User: An isoleucine on a strand of this N-acetyltransferase lies against both CDR1 and CDR3 of a nanobody. Here are the sequences, with the nanobody numbered sequentially along its chain.

Target: MLDLIITVHDEANVGEIHAYTQDNVLAGRITYVKNDAHHITIEHTYVEEAFNGQGVGGQLVKAAIEYCEANNIKITPVCPYVVHYFEKHADEVASVLYK

Starting nanobody: QVQLQESGGGLVQAGGSLRLSCAASGRTSRSAAMGWFRQAPGKEREFVTAIDWIGGSTNYADSVKGRFTISRDNAKNTAYLQMNSLKPEDTAVYYCAGSFLNSPTEAELYTYWGQGTQVTVSS

Predicted structure:
Amino acid sequence: MLDLIITVHDEANVGEIHAYTQDNVLAGRITYVKNDAHHITIEHTYVEEAFNGQGVGGQLVKAAIEYCEANNIKITPVCPYVVHYFEKHADEVASVLYK
Amino acid sequence: QVQLQESGGGLVQAGGSLRLSCAASGRTSRSAAMGWFRQAPGKEREFVTAIDWIGGSTNYADSVKGRFTISRDNAKNTAYLQMNSLKPEDTAVYYCAGSFLNSPTEAELYTYWGQGTQVTVSS
């Protein structure tokens, strides 16, 4: 599994979560819109073609969950990858799933 | 989940040096930055220094500039705090912390926290 460094780029109304290799090569990113201070909607997951099949998407979703847990933020998944992830990992995501 | 473990604390005379280590373990993903905070008895937790994992950019509190140096070893997933010219005012519990943001100075922007290591500087 790739050793990735996760950064969050939070703006006023939108944000992104990026995964980089240690050599500062972008491997993937999640994009979201901010519904309010405690609620985001994850719209897209992008994995760079060179990094397909190496667990980048899963690491991005795990980082999003950890970030949101720490900041009391709930998630509405819209991106099909994230929707599928939330369906398969119901226990892991219970703490952050927006109801 | 990432776990952080500090080491290297202890008792030292004023003017002396200590080196603290913060090792990250657990999940494979890392936060964007590793930082050090400290809390003395009866005082608020305060920012000491932080370093970005990518690029190595650093941020220091004014009270420690020129005396403390933060560094990292990416292969060991470890950050270090070299503390020189220690003063009794540096006495505190030192906490390692990890953030998904680039070297923020506010404690609430840090996601992961260690348990702390005591540094005592005698006069």

How do they fit together?

Model: All structures and binding outcomes here are computed predictions, with no measurement behind them. That isoleucine is the target's Ile6. The nanobody's Arg30, Ala32 and Phe100 make backbone hydrogen bonds along the target's Leu4 to Val8. CDR2 rests on the target's Ile5 and Tyr20, while CDR1 and CDR3 also reach a helix bearing Gln59, Glu66 and Tyr67. Each trial mutates the incumbent, the best design so far.

User: What is the net effect of S31L on binding?

Model: A predicted loss. Ser31 in CDR1 only grazes the target's Ile5 and Ile6, and with leucine the complex has no reliable pose. A larger side chain may crowd the neighbouring backbone bonds.

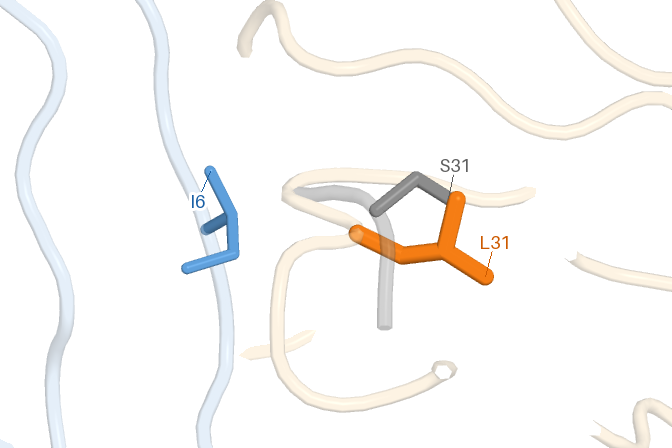
S31L laid onto the earlier pose, with the old side chain gray, the new one orange and the target's Ile6 blue. The close-ups each come from a single predicted structure, whose polar contacts are dashed; the discussion ignores those that don't recur across predictions.

User: Should I expect S31I to leave binding intact, or change it?

Model: Expect a change for the worse. Again, serine's light touch gives way to an uncertain pose. Leucine and isoleucine branch differently, so their shared bulk or lack of a hydroxyl is the likelier problem.

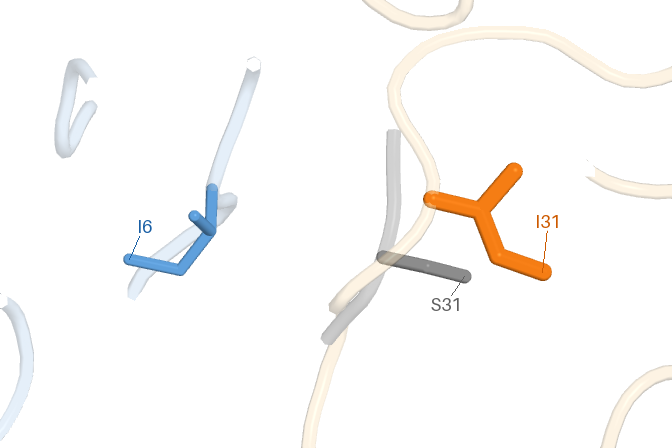
S31I beside the target's Ile6.

User: Give a verdict on T111M: tighter, looser or the same?

Model: Looser, by prediction. Thr111 in CDR3 rests on the target's Ala70, and the methionine variant cannot be placed with confidence. A long side chain may lack room so near the helix.

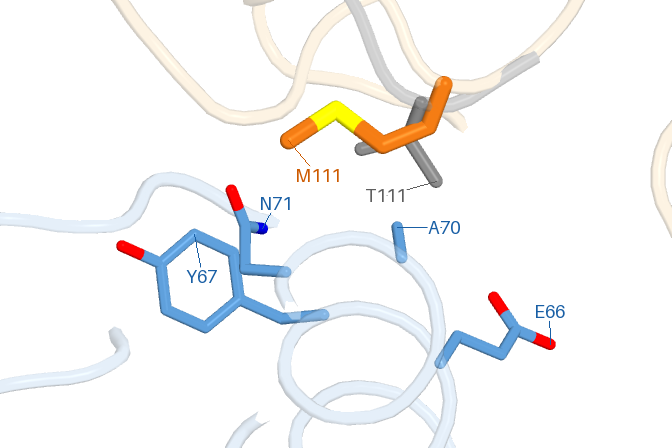
T111M with the target's Glu66, Tyr67, Ala70 and Asn71.

User: Is F100L predicted to bind less well than the incumbent?

Model: Yes, weaker binding is predicted. Phe100 in CDR3 sits between strand and helix, against the target's Ile6, Val8, Ala63 and Tyr67. Leucine leaves the pose unresolved, suggesting that it cannot fill this hydrophobic groove as a flat ring does.

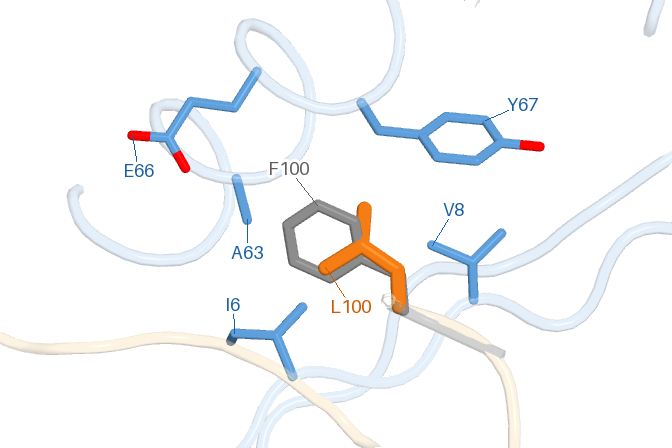
F100L laid onto the earlier pose, with the target's Ile6, Val8, Ala63 and Tyr67.

User: What does I54L do to binding overall?

Model: It brings a large predicted gain and becomes the incumbent. Ile54 in CDR2 lies against the target's Ile5, Tyr20 and Asn24; leucine keeps these and reaches Gln22. Moving the branch farther from the backbone may let the same hydrophobic bulk settle better.

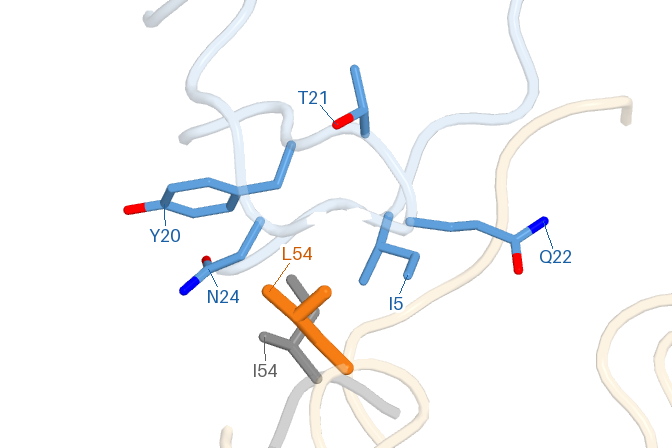
I54L with the target's Ile5, Tyr20, Gln22 and Asn24.

User: Does F100Y preserve binding or alter it?

Model: It alters it for the better in the prediction, and joins Leu54 in the incumbent. Tyrosine keeps the groove contacts and the backbone bond to the target's Val8, while adding packing and a hydrogen bond with Glu66. Its hydroxyl plausibly suits that acidic rim.

The binder's Thr111 also gains contact with Glu66. In CDR1, Arg27 stops packing on Glu66, and Thr28 loses its contact with the target's Met1 and its hydrogen bond to Gln59.

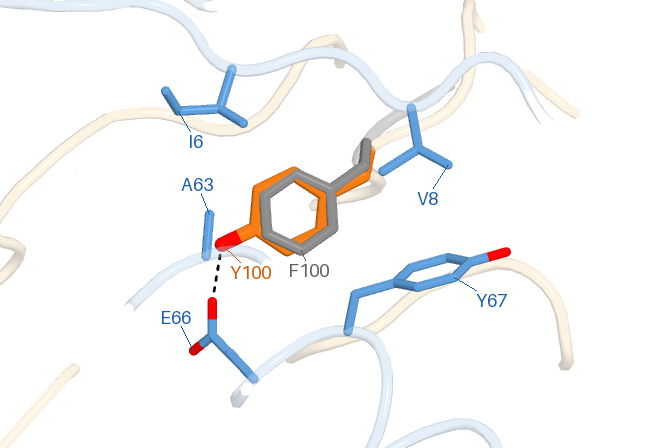
F100Y with the target's Ile6, Val8, Ala63, Glu66 and Tyr67.

User: Tighter, looser or the same with L54M?

Model: Much looser, as modelled. Methionine still meets the target's Ile5, Tyr20 and Asn24 but misses Gln22. So small a contact change hardly explains the drop; perhaps a flexible, unbranched chain fits less snugly than leucine.

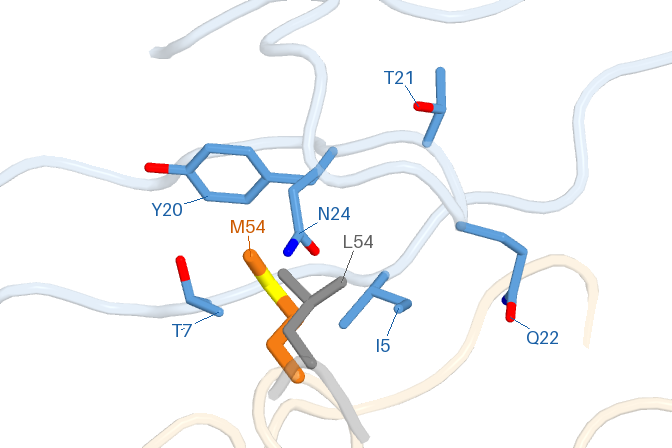
L54M with the target's Ile5, Tyr20, Gln22 and Asn24.

User: Would L101T be expected to trail the incumbent?

Model: Yes, far weaker binding is expected. Leu101 in CDR3 presses against the target's Val8, which threonine scarcely reaches. The shorter, more polar side chain probably leaves that hydrophobic surface uncovered.

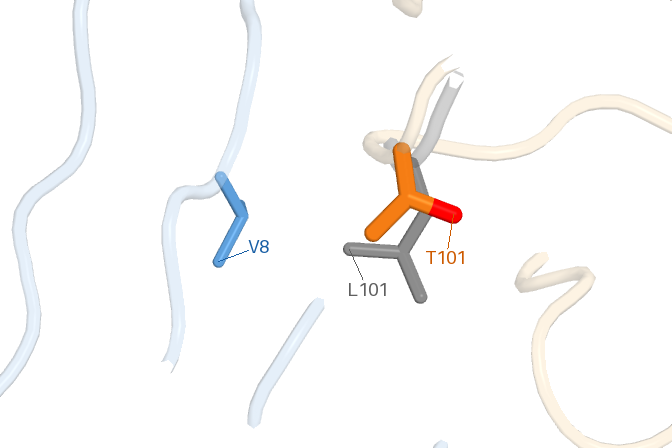
L101T beside the target's Val8.

User: What is the net result of Y100N?

Model: A large predicted loss. Tyr100 fills the groove and hydrogen-bonds to the target's Glu66, whereas asparagine yields no dependable pose. Hydrogen-bonding ability seems insufficient without a ring to cover the hydrophobic floor.

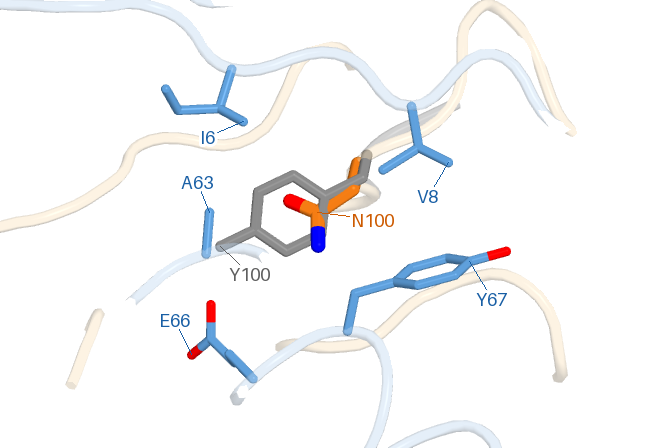
Y100N laid onto the earlier pose, with the target's Ile6, Val8, Glu66 and Tyr67.

User: Should R27P leave binding as it is, or shift it?

Model: The prediction shifts sharply for the worse. In the incumbent, Arg27 forms a salt bridge with the target's Glu66. Proline makes no lasting contact, and the binder's Tyr100 stops packing on Glu66 too. Both the lost charge and proline's constraint on CDR1 could contribute.

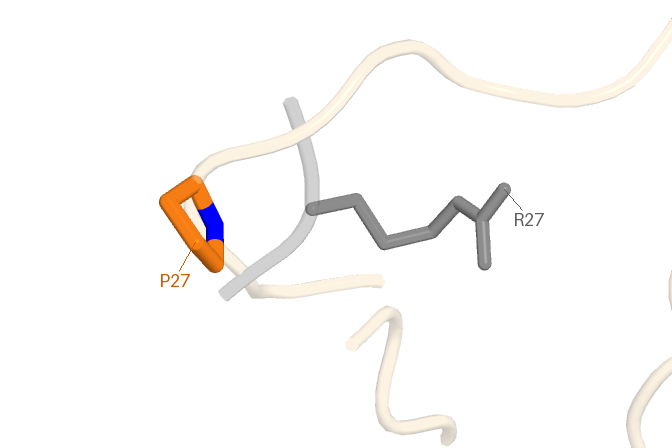
R27P, with the old binder laid onto the new pose and no target residue near enough to draw.

User: What is the verdict on S29M?

Model: Far looser binding is predicted. Ser29 in CDR1 nestles against the target's Leu4 and Ile6, and methionine leaves the placement in doubt. Those neighbours are hydrophobic, but the space may admit only a small residue.

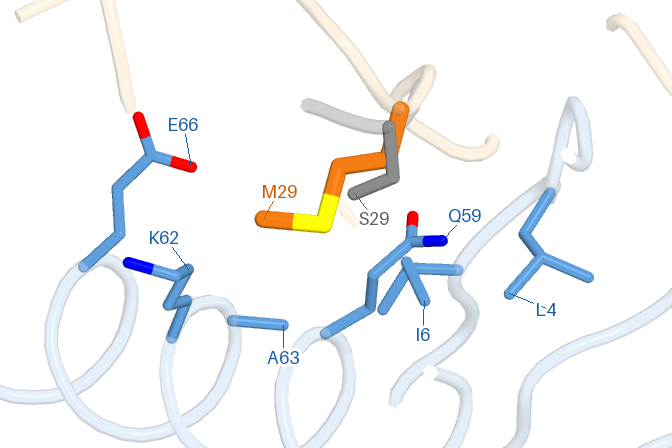
S29M with the target's Leu4, Ile6, Gln59 and Ala63.

User: Is weaker binding predicted for Y100W?

Model: Yes, much weaker binding is predicted. Tryptophan retains the target's Ile6, Val8, Glu66 and Tyr67, along with the backbone bond, but loses Ala63 and the hydrogen bond to Glu66. The binder's Thr111 also parts from Glu66. The wider ring probably seats poorly, and it lacks tyrosine's hydroxyl.

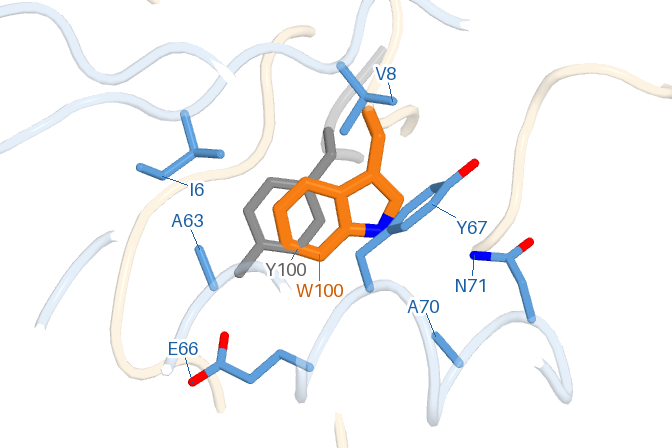
Y100W with the target's Ile6, Val8, Ala63, Glu66 and Tyr67.

User: On balance, what does R30F do?

Model: It causes a large computed loss of binding. Arg30 in CDR1 forms a salt bridge with the target's Asp3 and lies along Ile5. Phenylalanine keeps only the backbone bonds to Leu4 and Ile6, which suggests that arginine's side chain matters in its own right.

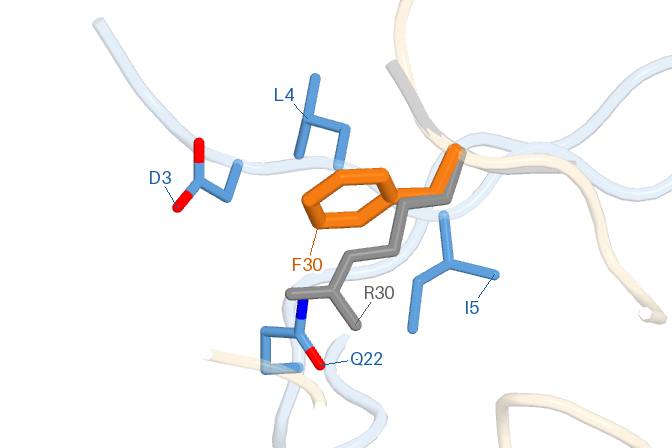
R30F with the target's Asp3, Leu4 and Ile5.

User: Should I expect binding to change with E108M?

Model: Yes, expect it to worsen greatly. Glu108 in CDR3 merely brushes the target's Asn71, and methionine has no consistent contact. However, the binder's Tyr100 and Thr111 both stop packing on the target's Glu66, so the glutamate may help hold CDR3 in shape.

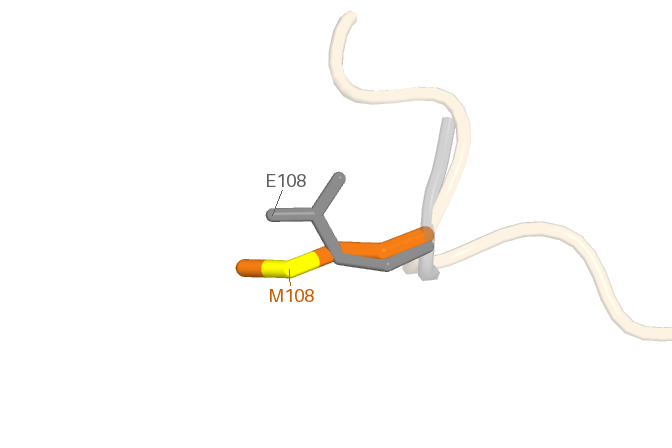
E108M, with no target residue near enough to draw.

User: And S103K: tighter, looser or the same?

Model: Tighter, by prediction, so Lys103 is carried into the incumbent. Neither serine nor lysine at this CDR3 position touches the target steadily, and the binder's Leu54 even loses the target's Gln22. The contacts do not explain the gain. An effect on loop shape or attraction to the acidic target is only conjecture.

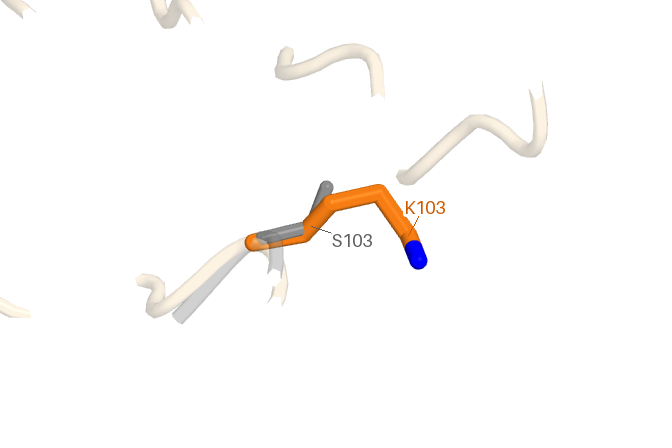
S103K, with no target residue near enough to draw.

User: Would T28L be expected to bind less well than the incumbent?

Model: Yes, the expected binding is far weaker. Thr28 in CDR1 leans on the target's Gln59 and Lys62, while leucine produces no trustworthy pose. A larger, wholly nonpolar side chain may be ill suited to this polar stretch of helix.

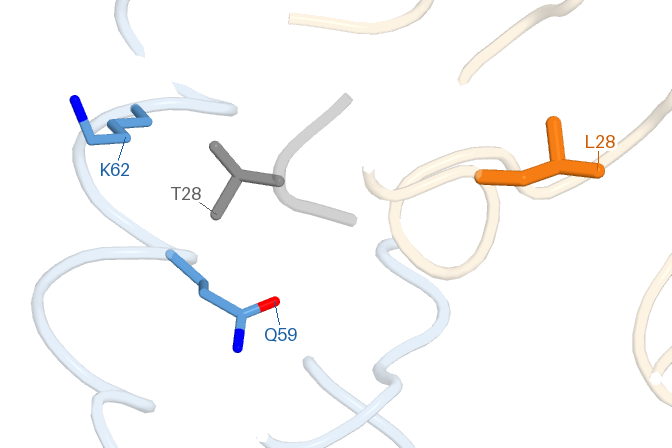
T28L laid onto the earlier pose, with the target's Gln59 and Lys62.

User: What is the net effect of S29N?

Model: A large loss in predicted binding. Asparagine keeps serine's contact with the target's Ile6 but loses Leu4, and the binder's Thr28 comes away from Gln59 and Lys62. Taken with methionine, this suggests that extra bulk here, polar or not, displaces CDR1.

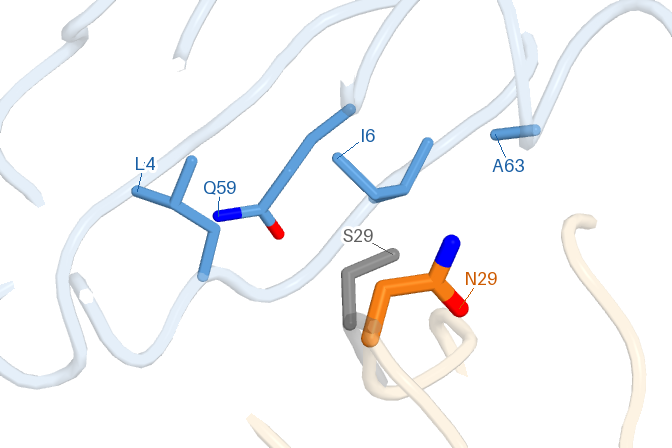
S29N with the target's Leu4, Ile6 and Gln59.

User: Does L54T leave binding intact or change it?

Model: It changes it much for the worse in the prediction. Leu54 covers the target's Ile5 and Tyr20, whereas threonine holds no stable contact. Farther away, the binder's Thr28 loses Gln59 and Lys62, and Tyr100 stops packing on Glu66. Threonine is probably too short and polar to anchor this side.

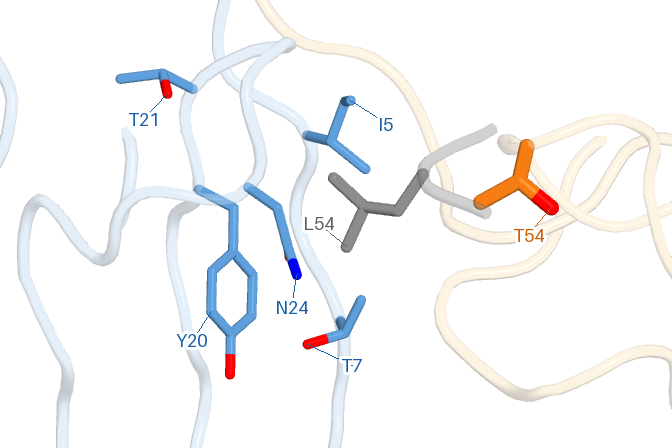
L54T with the target's Ile5, Tyr20 and Asn24.

User: Your verdict on R30H?

Model: Much looser, as computed. Histidine preserves the backbone bonds and the packing on the target's Ile5, but the salt bridge to Asp3 disappears, and the binder's Thr28 loses Lys62. Both histidine and phenylalanine forfeit that bridge, pointing to a need for arginine's reach and charge.

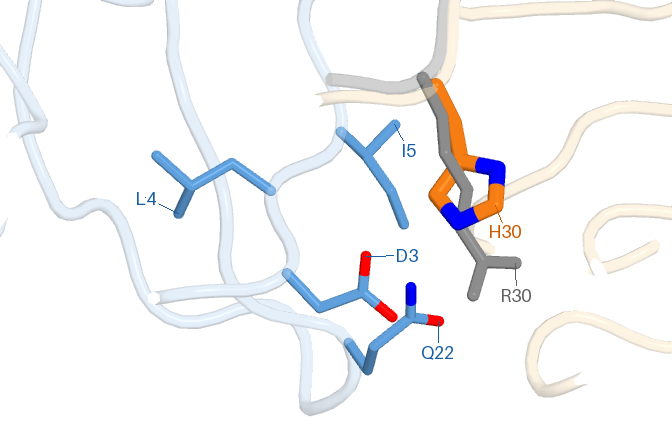
R30H with the target's Asp3, Leu4 and Ile5.

User: Which design comes out best, and what does this target want from a binder?

Model: The best is I54L+F100Y+S103K, predicted to bind far better than the start, with a confidently modelled interface.

Final nanobody: QVQLQESGGGLVQAGGSLRLSCAASGRTSRSAAMGWFRQAPGKEREFVTAIDWLGGSTNYADSVKGRFTISRDNAKNTAYLQMNSLKPEDTAVYYCAGSYLNKPTEAELYTYWGQGTQVTVSS

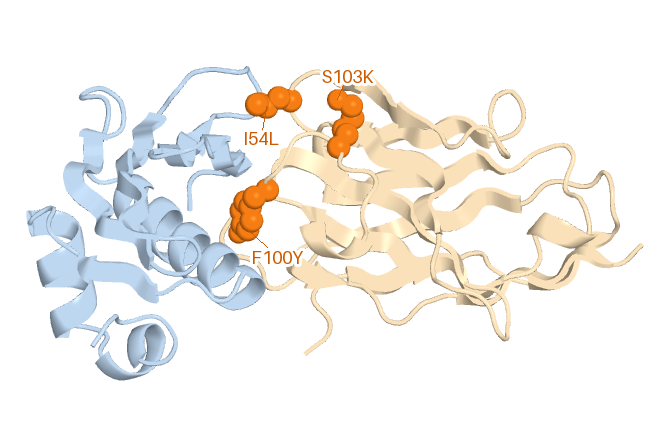
The final complex, with the target pale blue, the binder pale orange and the side chains that differ from the start as orange spheres.

The predictions favor a binder that pairs with the target's strand through the backbones of Arg30, Ala32 and Tyr100, then packs on either side. At binder position 100 they favor tyrosine, whose ring fills the groove while it hydrogen-bonds to the target's Glu66; phenylalanine comes next. They favor leucine at 54 over the target's Ile5 and Tyr20, and leucine at 101 over Val8. The binder's Trp53 also rests on Ile5, and its framework Asn74 hydrogen-bonds to Gln22, though neither is tested by mutation.

Around that core, they favor arginines at binder positions 27 and 30, facing the target's Glu66 and Asp3, and small hydroxyl-bearing residues at 28, 29, 31 and 111. Lys103 and Glu108 are also preferred, despite little or no direct contact.

They argue against enlarging those small residues, giving up either salt bridge, shortening the leucines, or treating hydrophobic side chains as interchangeable at 54 and 100.